# Minibinder design against Holdemanella Csm2

The target is the CRISPR system Cms protein Csm2 from Holdemanella, a small subunit of a type III CRISPR effector complex. Its site is a largely helical surface, where nonpolar and aromatic side chains lie among polar and charged ones.

Target sequence: MEQRKNYTGHGHRTNNHSSQNIEQEIHKIEKPLHIYYADKSKLFLPDGEAYKIAVSFKGITTHQLRKILNQVKLCRQELGNKDANFDDVRNRLFMLLPLSAYNGGREPKLKKIYRFLVEHLNENSITCAKDIEVFDELFTSIVAYHKC

Starting design, a helical minibinder of 94 residues: SKAVEKAKAFVRDIFSGVMDEDILEELIDLLFNGTPGPKVIDFFKDIGPAARALFAKVFLKLMKSKLKDPDGKKVFKIIIDNLLKFIKDLNASE

The predicted pose of the binder on its target:
């Protein structure tokens, strides 16, 4: 009988069929977010994607979500500066990944945030300033729906 | 030195508000002096090997971009050596 870890999102579990192990890898968006989320009504309206994500974060405090949103807002502000370097701003945004891994290791319910960030923050999904703007709008809506 | 203080200030800027202050100060000691305290050791243990690699990749890119001048490059070399040695040793211990 396989260990319970086979049902979590990050670990592989070797059993008698290692090549048939259903990957619990975190899905990663493979196109720019401004393209992936081009339909804003499906993203932001009630029962849309942002709302569904907010519901999945049940049990996580709004304080924890706002800590992440504050960093996202700082990244978006930096892009408005005359001397902004996109790669630097993107890398500041990517630092949320190891930080959320730490939080998820200490509080298992926060693994949902880590999984969400891994899905949305990679070199294929964040390719230009528009993608960071879409991510900011998405996360802002998630926090707004979560608060309600 | 001026380059060292600039680099430390930037590390604090990256992590302000998102990393526990005592872990951050131990991270600074690790990066600049090669002396990992117990809290930063636990931090890197807790995030696991994949997130350690991601941290190193992304953090070192940020520091390289910030530390482009000749004195900054010397400081960056110190940071690389201390961080990568620590991560290698931690991975080997597990």
């Amino acid at each position: 009988m396989e260990q319970r870890k086979n049902y979590t999102g990050h670990g592989h579990r070797t059993n008698n069929h290692s090549s048939q192990n259903i990957e619990q890898e975190i899905h990663k968006i493979e196109k720019p977010l401004h393209i992936y989320y081009a339909d804003k009504s499906k993203l932001f309206l009630p029962d849309g994607e942002a709302y569904k994500i907010a519901v999945s974060f049940k049990g996580i405090t709004t304080h924890q979500l706002r800590k992440i949103l504050n960093q996202v807002k700082l990244c978006r502000q930096e892009l408005g500066n005359k001397d902004a370097n996109f790669d630097d701003v993107r890398n500041r945004l990517f630092m949320l990944l190891p930080l959320s891994a730490y939080n998820g290791g200490r509080e298992p319910k926060l693994k949902k945030i880590y999984r969400f960030l891994v899905e949305h923050l990679n070199e294929n999904s964040i390719t230009c300033a528009k993608d960071i703007e879409v991510f900011d709008e998405l996360f802002t809506s998630i926090v707004a729906y979560h608060k309600c | 030195s001026k380059a060292v203080e600039k680099a430390k200030a930037f590390v604090r800027d990256i992590f302000s508000g998102v990393m526990d202050e005592d872990i951050l100060e131990e991270l600074i000691d690790l990066l600049f002096n090669g002396t990992p305290g117990p809290k930063v050791i636990d931090f890197f243990k807790d995030i696991g090997p994949a997130a350690r690699a991601l941290f190193a990749k992304v953090f070192l890119k940020l520091m390289k971009s910030k530390l482009k001048d000749p004195d900054g490059k010397k400081v960056f070399k110190i940071i690389i050596d201390n961080l990568l040695k620590f991560i290698k040793d931690l991975n080997a211990s597990e």

All structures and binding outcomes here come from prediction, and none has been measured. Each step alters the working design, the best variant so far, and is compared with it. Target residues are labelled as such; all others belong to the binder.

## Step 1: Ser16Lys and Ile80Glu

Ser16Lys with Ile80Glu is predicted to bind better, and both enter the working design. In the loop after helix 1, Ser16 only grazes target Gln71, whereas Lys16 makes a backbone hydrogen bond to it. Position 80, in helix 5, has no lasting target contact either way. The loop is the likelier source of the gain, though neither replacement is tested alone.

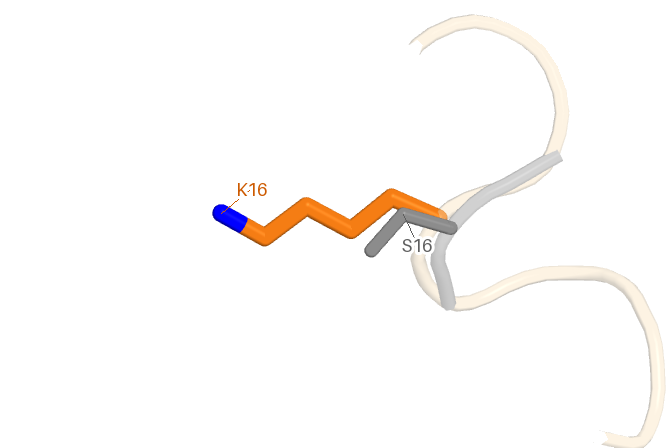
Ser16Lys, with the old side chain gray and the new one orange; target residues, blue in close-ups, are too distant to appear here. These views use one predicted model apiece and draw its polar contacts as dashes; the text follows the consensus of the predictions, so the two can differ.

## Step 2: Phe43Tyr and Phe59Ile

Together, Phe43Tyr and Phe59Ile score far below the working design. Phe43, in helix 3, rests against target Leu99 and Tyr102, but tyrosine keeps only the latter contact. In helix 4, Ile59 scarcely reaches target Met95, which Phe59 covers. Either loss of nonpolar contact could matter, despite a new salt bridge from Asp46 to target Arg106.

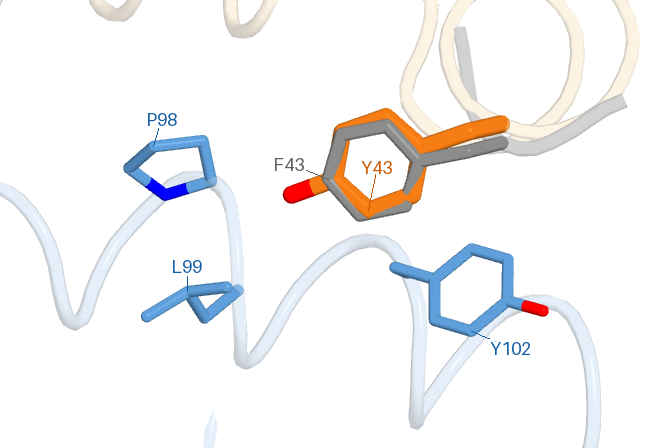
Phe43Tyr beside target Pro98, Leu99 and Tyr102.

## Step 3: Val18Ile and Ile78Thr

Val18Ile plus Ile78Thr is expected to help, and the pair is carried forward. Loop residue 18 meets target Gln71 and Leu99 before and after, while position 78 in helix 5 has no stable target partner. The larger isoleucine may fill the space better, but the contacts do not settle the cause, and Lys16 even loses its hydrogen bond.

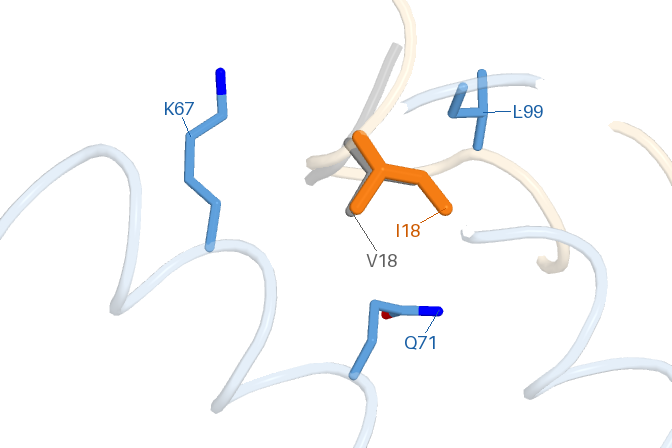
Val18Ile with target Lys67, Gln71 and Leu99.

## Step 4: Leu62His

Leu62His is predicted to be strongly deleterious. From helix 4, leucine lies across target Asp88, Asn91 and Arg92. Histidine engages only target Asp88, hydrogen bonding to its backbone and side chain. These polar bonds apparently cannot make up for leucine's broader fit.

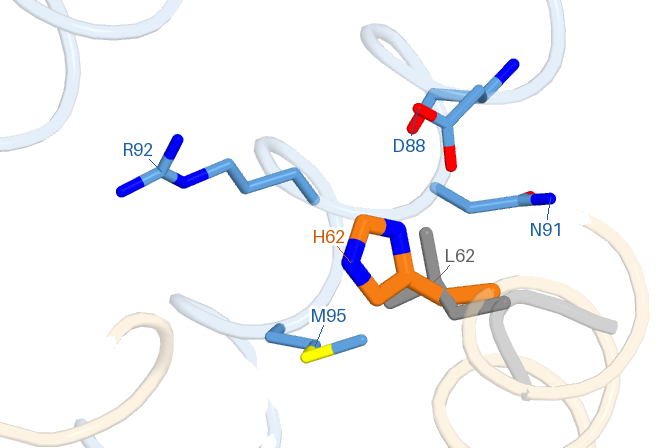
Leu62His among target Asp88, Asn91, Arg92 and Met95.

## Step 5: Phe15Leu and Ile47Tyr

With Phe15Leu and Ile47Tyr, the design is much less likely to bind, by the model. In helix 1, Leu15 largely gives up the ring's contacts with target Met95 and Leu99. In helix 3, Tyr47 gains a hydrogen bond to the backbone of target Pro98 but leaves target Ala101. The binder shifts, and either replacement could be responsible.

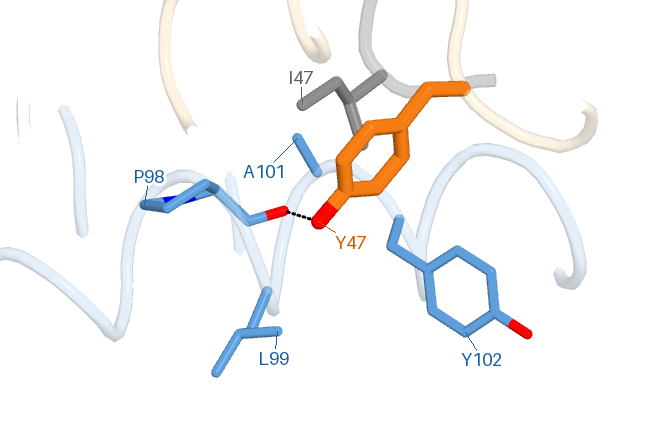
Ile47Tyr near target Pro98, Leu99, Ala101 and Tyr102.

## Step 6: Ile47Arg

Ile47Arg alone is expected to hurt greatly. Arginine keeps isoleucine's contacts with target Ala101 and Tyr102, bonds to the former's backbone and reaches target Gly105. However, the binder moves, so Met19 and Phe43 lose target Leu99, and Ile23 loses target Tyr102. Accommodating the long, charged side chain seems to cost nonpolar contact elsewhere.

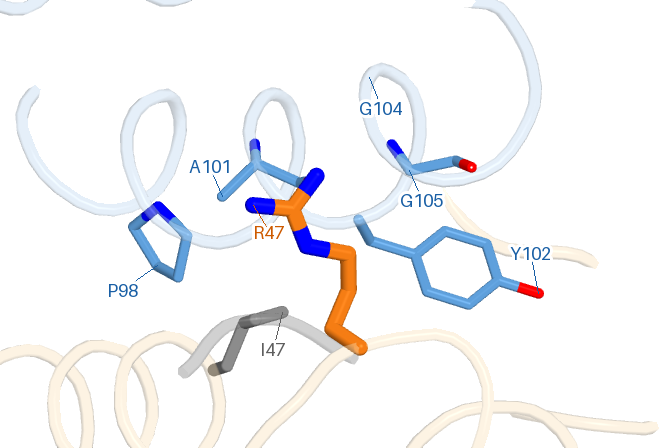
Ile47Arg with target Pro98, Ala101, Tyr102 and Gly105.

## Step 7: Phe10Leu and Phe43Tyr

The combination of Phe10Leu and Phe43Tyr is predicted to bind far worse. Position 10, in helix 1, loses only a faint contact with target Arg92. Tyr43 again parts from target Leu99, as does Met19. The repeat suggests that the added hydroxyl is poorly suited here, although Phe10Leu may contribute.

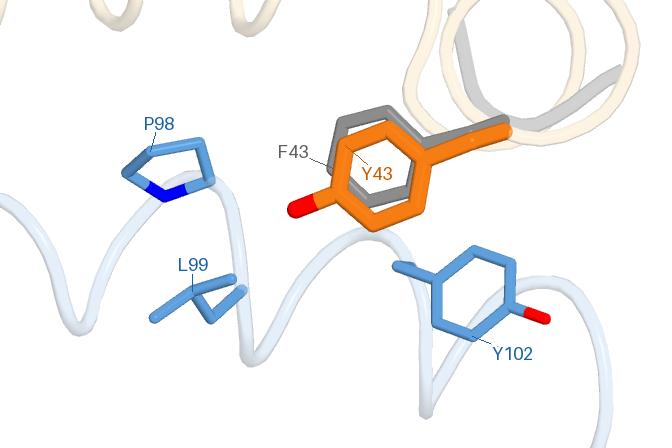
Phe43Tyr and the neighboring target Pro98, Leu99 and Tyr102.

## Step 8: Ala51Asn

Ala51Asn scores above the working design and becomes part of it. In helix 4, asparagine preserves alanine's contact with target Pro98 and adds a hydrogen bond to target Tyr114. The benefit probably comes from reaching a polar partner without disturbing the existing fit.

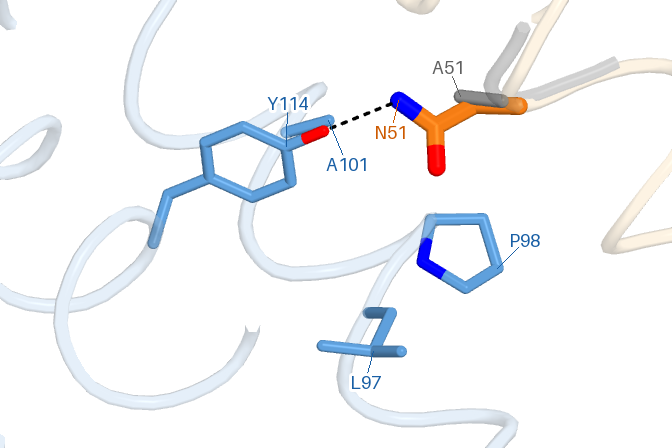
Ala51Asn among target Leu97, Pro98, Ala101 and Tyr114.

## Step 9: Phe43Trp and Val58Gln

Pairing Phe43Trp with Val58Gln is predicted to be highly deleterious. Tryptophan retains target Leu99 and Tyr102 and adds target Pro98. In helix 4, Gln58 keeps target Asn91 and Phe94 but loses valine's contact with target Met95. A polar amide on this nonpolar patch is a plausible cause, as is the bulk of tryptophan.

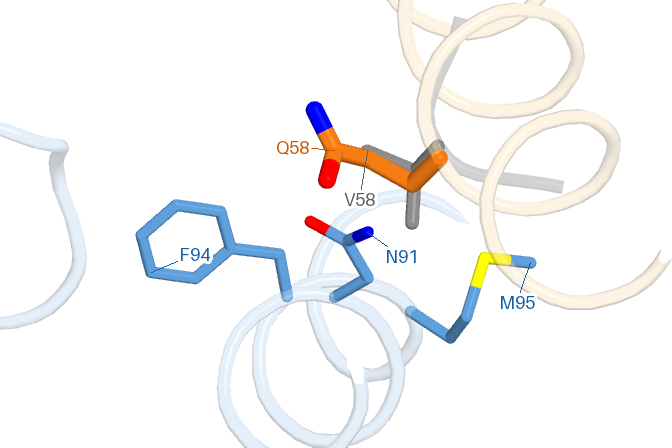
Val58Gln beside target Asn91, Phe94 and Met95.

## Step 10: Asn51Asp and Leu62Met

Asn51Asp and Leu62Met together are predicted to be neutral and are not kept. Asp51 still hydrogen bonds to target Tyr114 and adds contact with target Ala101, but brings a like charge near target Glu23. Met62 holds target Asn91 and Arg92 while releasing target Asp88. Gains and losses may cancel.

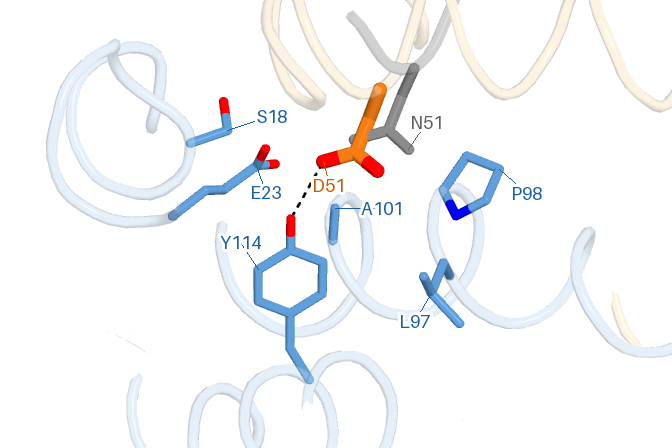
Asn51Asp with target Glu23, Pro98, Ala101 and Tyr114.

## Step 11: Leu62Gln and Ser65Lys

By the model, Leu62Gln with Ser65Lys makes binding much less likely. Gln62 only brushes the surface that leucine covers. Further along helix 4, Lys65 trades serine's hydrogen bond to target Asp88 for a salt bridge. Asp13, Val58 and Phe59 also lose contacts, suggesting that the disturbance spreads beyond the replaced residues.

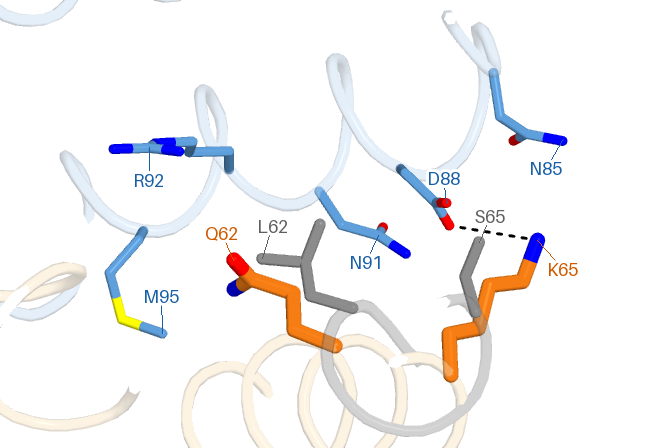
Leu62Gln and Ser65Lys near target Asp88, Asn91, Arg92 and Met95.

## Step 12: Phe43Ile

On its own, Phe43Ile scores far below the working design. Isoleucine still meets target Tyr102 but not target Leu99, and Met19, Asp46 and Ile47 lose contacts too. Being nonpolar appears insufficient here, probably because the ring's reach and flat shape matter.

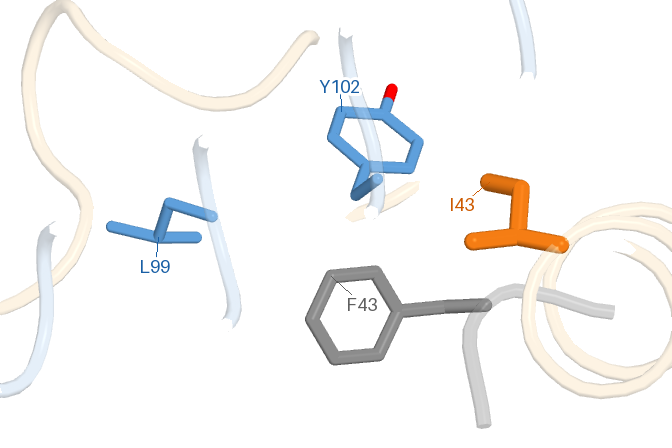
Phe43Ile beside target Leu99 and Tyr102.

## Step 13: Phe15Val and Ile18Phe

Phe15Val with Ile18Phe scores about level with the working design, which stays unchanged. Val15 keeps target Leu99 but loses target Met95, which Ile14 now contacts. Phe18 extends its footprint to target Lys67, Ile68 and Leu96. A ring gained in the loop may offset the ring removed from helix 1.

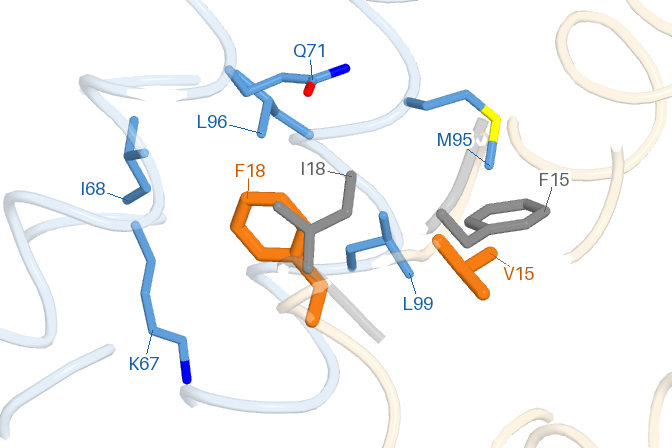
Ile18Phe and Phe15Val with target Lys67, Ile68, Gln71, Met95, Leu96 and Leu99.

## Step 14: Asp46Arg

Asp46Arg is expected to make little difference and is not adopted. Both side chains lean from helix 3 onto target Tyr102. Arginine also contacts target Arg106 and bonds to the backbone of target Gly105, but the proximity of two positive charges may offset any gain.

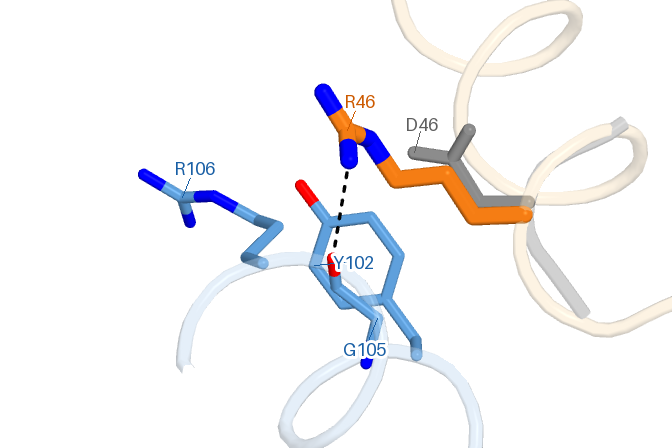
Asp46Arg near target Tyr102, Gly105 and Arg106.

## Step 15: Phe43Tyr and Phe55Ser

The variant carrying Phe43Tyr and Phe55Ser is predicted to bind worse. This time Tyr43 keeps both target Leu99 and Tyr102. In helix 4, the small Ser55 hardly reaches target Met95 and Pro98, which Phe55 covers, and Phe59, Lys61 and Leu62 shed contacts. A looser helix 4 may explain the drop, but the two effects are not separated.

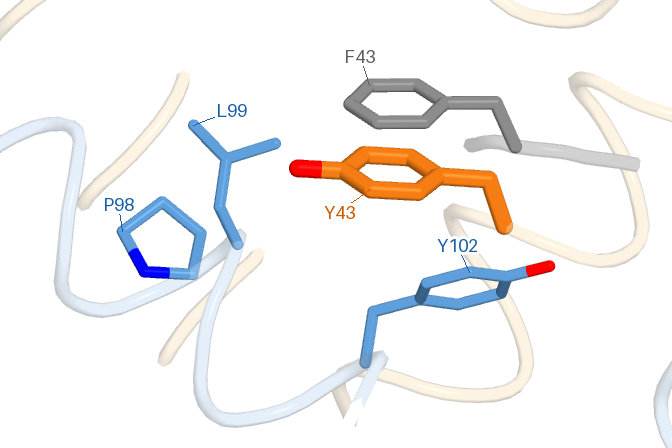
Phe43Tyr shown with target Pro98, Leu99 and Tyr102.

## Step 16: Phe43Ala

Phe43Ala is expected to hurt severely. Like isoleucine, alanine retains target Tyr102 and loses target Leu99, with the same losses at Met19, Asp46 and Ile47. This supports the inference that Phe43 both spans the two target residues and holds its neighbors in place.

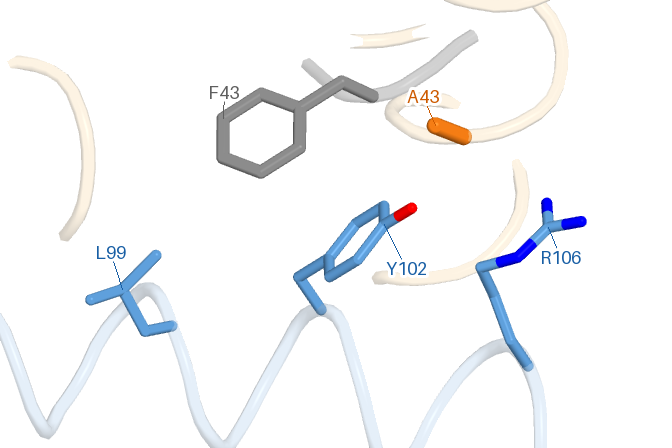
Phe43Ala with target Leu99, Tyr102 and Arg106.

## Step 17: Gly17Trp and Ser65Lys

Gly17Trp plus Ser65Lys is predicted to bind much worse. Where the loop glycine just skims target Lys67, tryptophan spreads over target Lys67, Gln71, Leu96 and Leu99, but Ile18 and Met19 lose contacts. As in step 11, Lys65 pairs with target Asp88 while Asp13 loses its backbone hydrogen bond to target Arg92. Loop crowding, the lysine or both could be at fault.

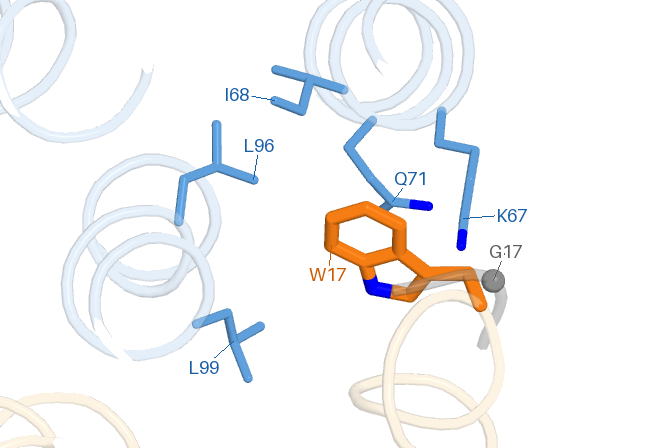
Gly17Trp among target Lys67, Ile68, Gln71, Leu96 and Leu99.

## Step 18: Asp46Ile

Asp46Ile is predicted to be neutral, so aspartate stays. Isoleucine maintains contact with target Tyr102 and adds target Gly105 and Arg106. With acidic, basic and nonpolar residues all scoring alike, this position seems tolerant.

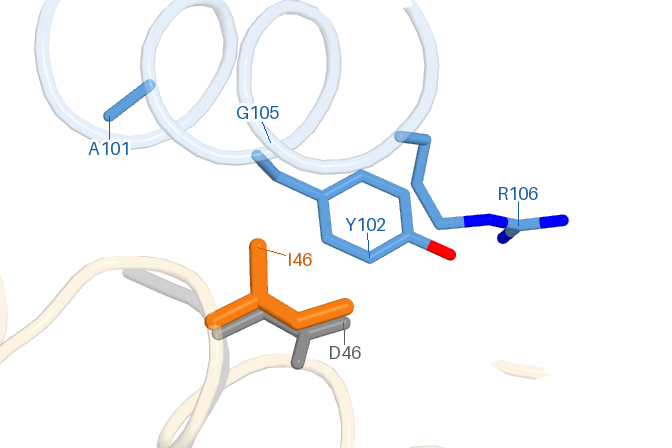
Asp46Ile beside target Ala101, Tyr102, Gly105 and Arg106.

## Final design

The best design overall is the one from step 8, carrying Ser16Lys, Val18Ile, Ala51Asn, Ile78Thr and Ile80Glu. It is predicted to bind far better than the start, and its interface is modelled with confidence.

Final sequence: SKAVEKAKAFVRDIFKGIMDEDILEELIDLLFNGTPGPKVIDFFKDIGPANRALFAKVFLKLMKSKLKDPDGKKVFKTIEDNLLKFIKDLNASE

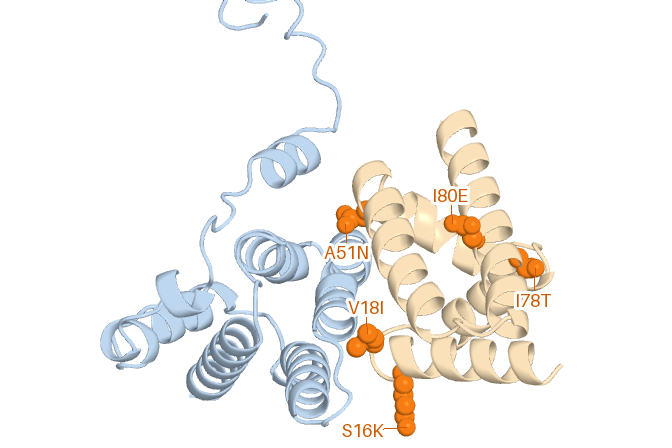
The final complex, with the target pale blue, the binder pale orange and side chains that differ from the start as orange spheres.

## What this target wants from a binder

The predictions favor close nonpolar coverage of target Met95, Pro98, Leu99 and Tyr102. Single replacements make the clearest case for phenylalanine at binder position 43, isoleucine at 47 and, beside target Asn91 and Arg92, leucine at 62, where methionine may also serve. Phe15, Ile18, Phe55, Val58 and Phe59 extend this nonpolar face, though their evidence comes only from paired replacements.

Around that core, the predictions favor a short polar side chain at binder position 51 that can hydrogen bond to target Tyr114. The best model also pairs Asp13 with target Arg92, Lys57 with target Glu123 and Ser65 with target Asp88, while binder position 46 accepts varied chemistry.

The models disfavor smaller aliphatic residues at binder position 43, arginine at 47 and histidine at 62. Every pair containing Tyr43, Trp43 or Lys65 also scores lower. Above all, they argue against gaining a hydrogen bond or salt bridge at the expense of existing nonpolar contact.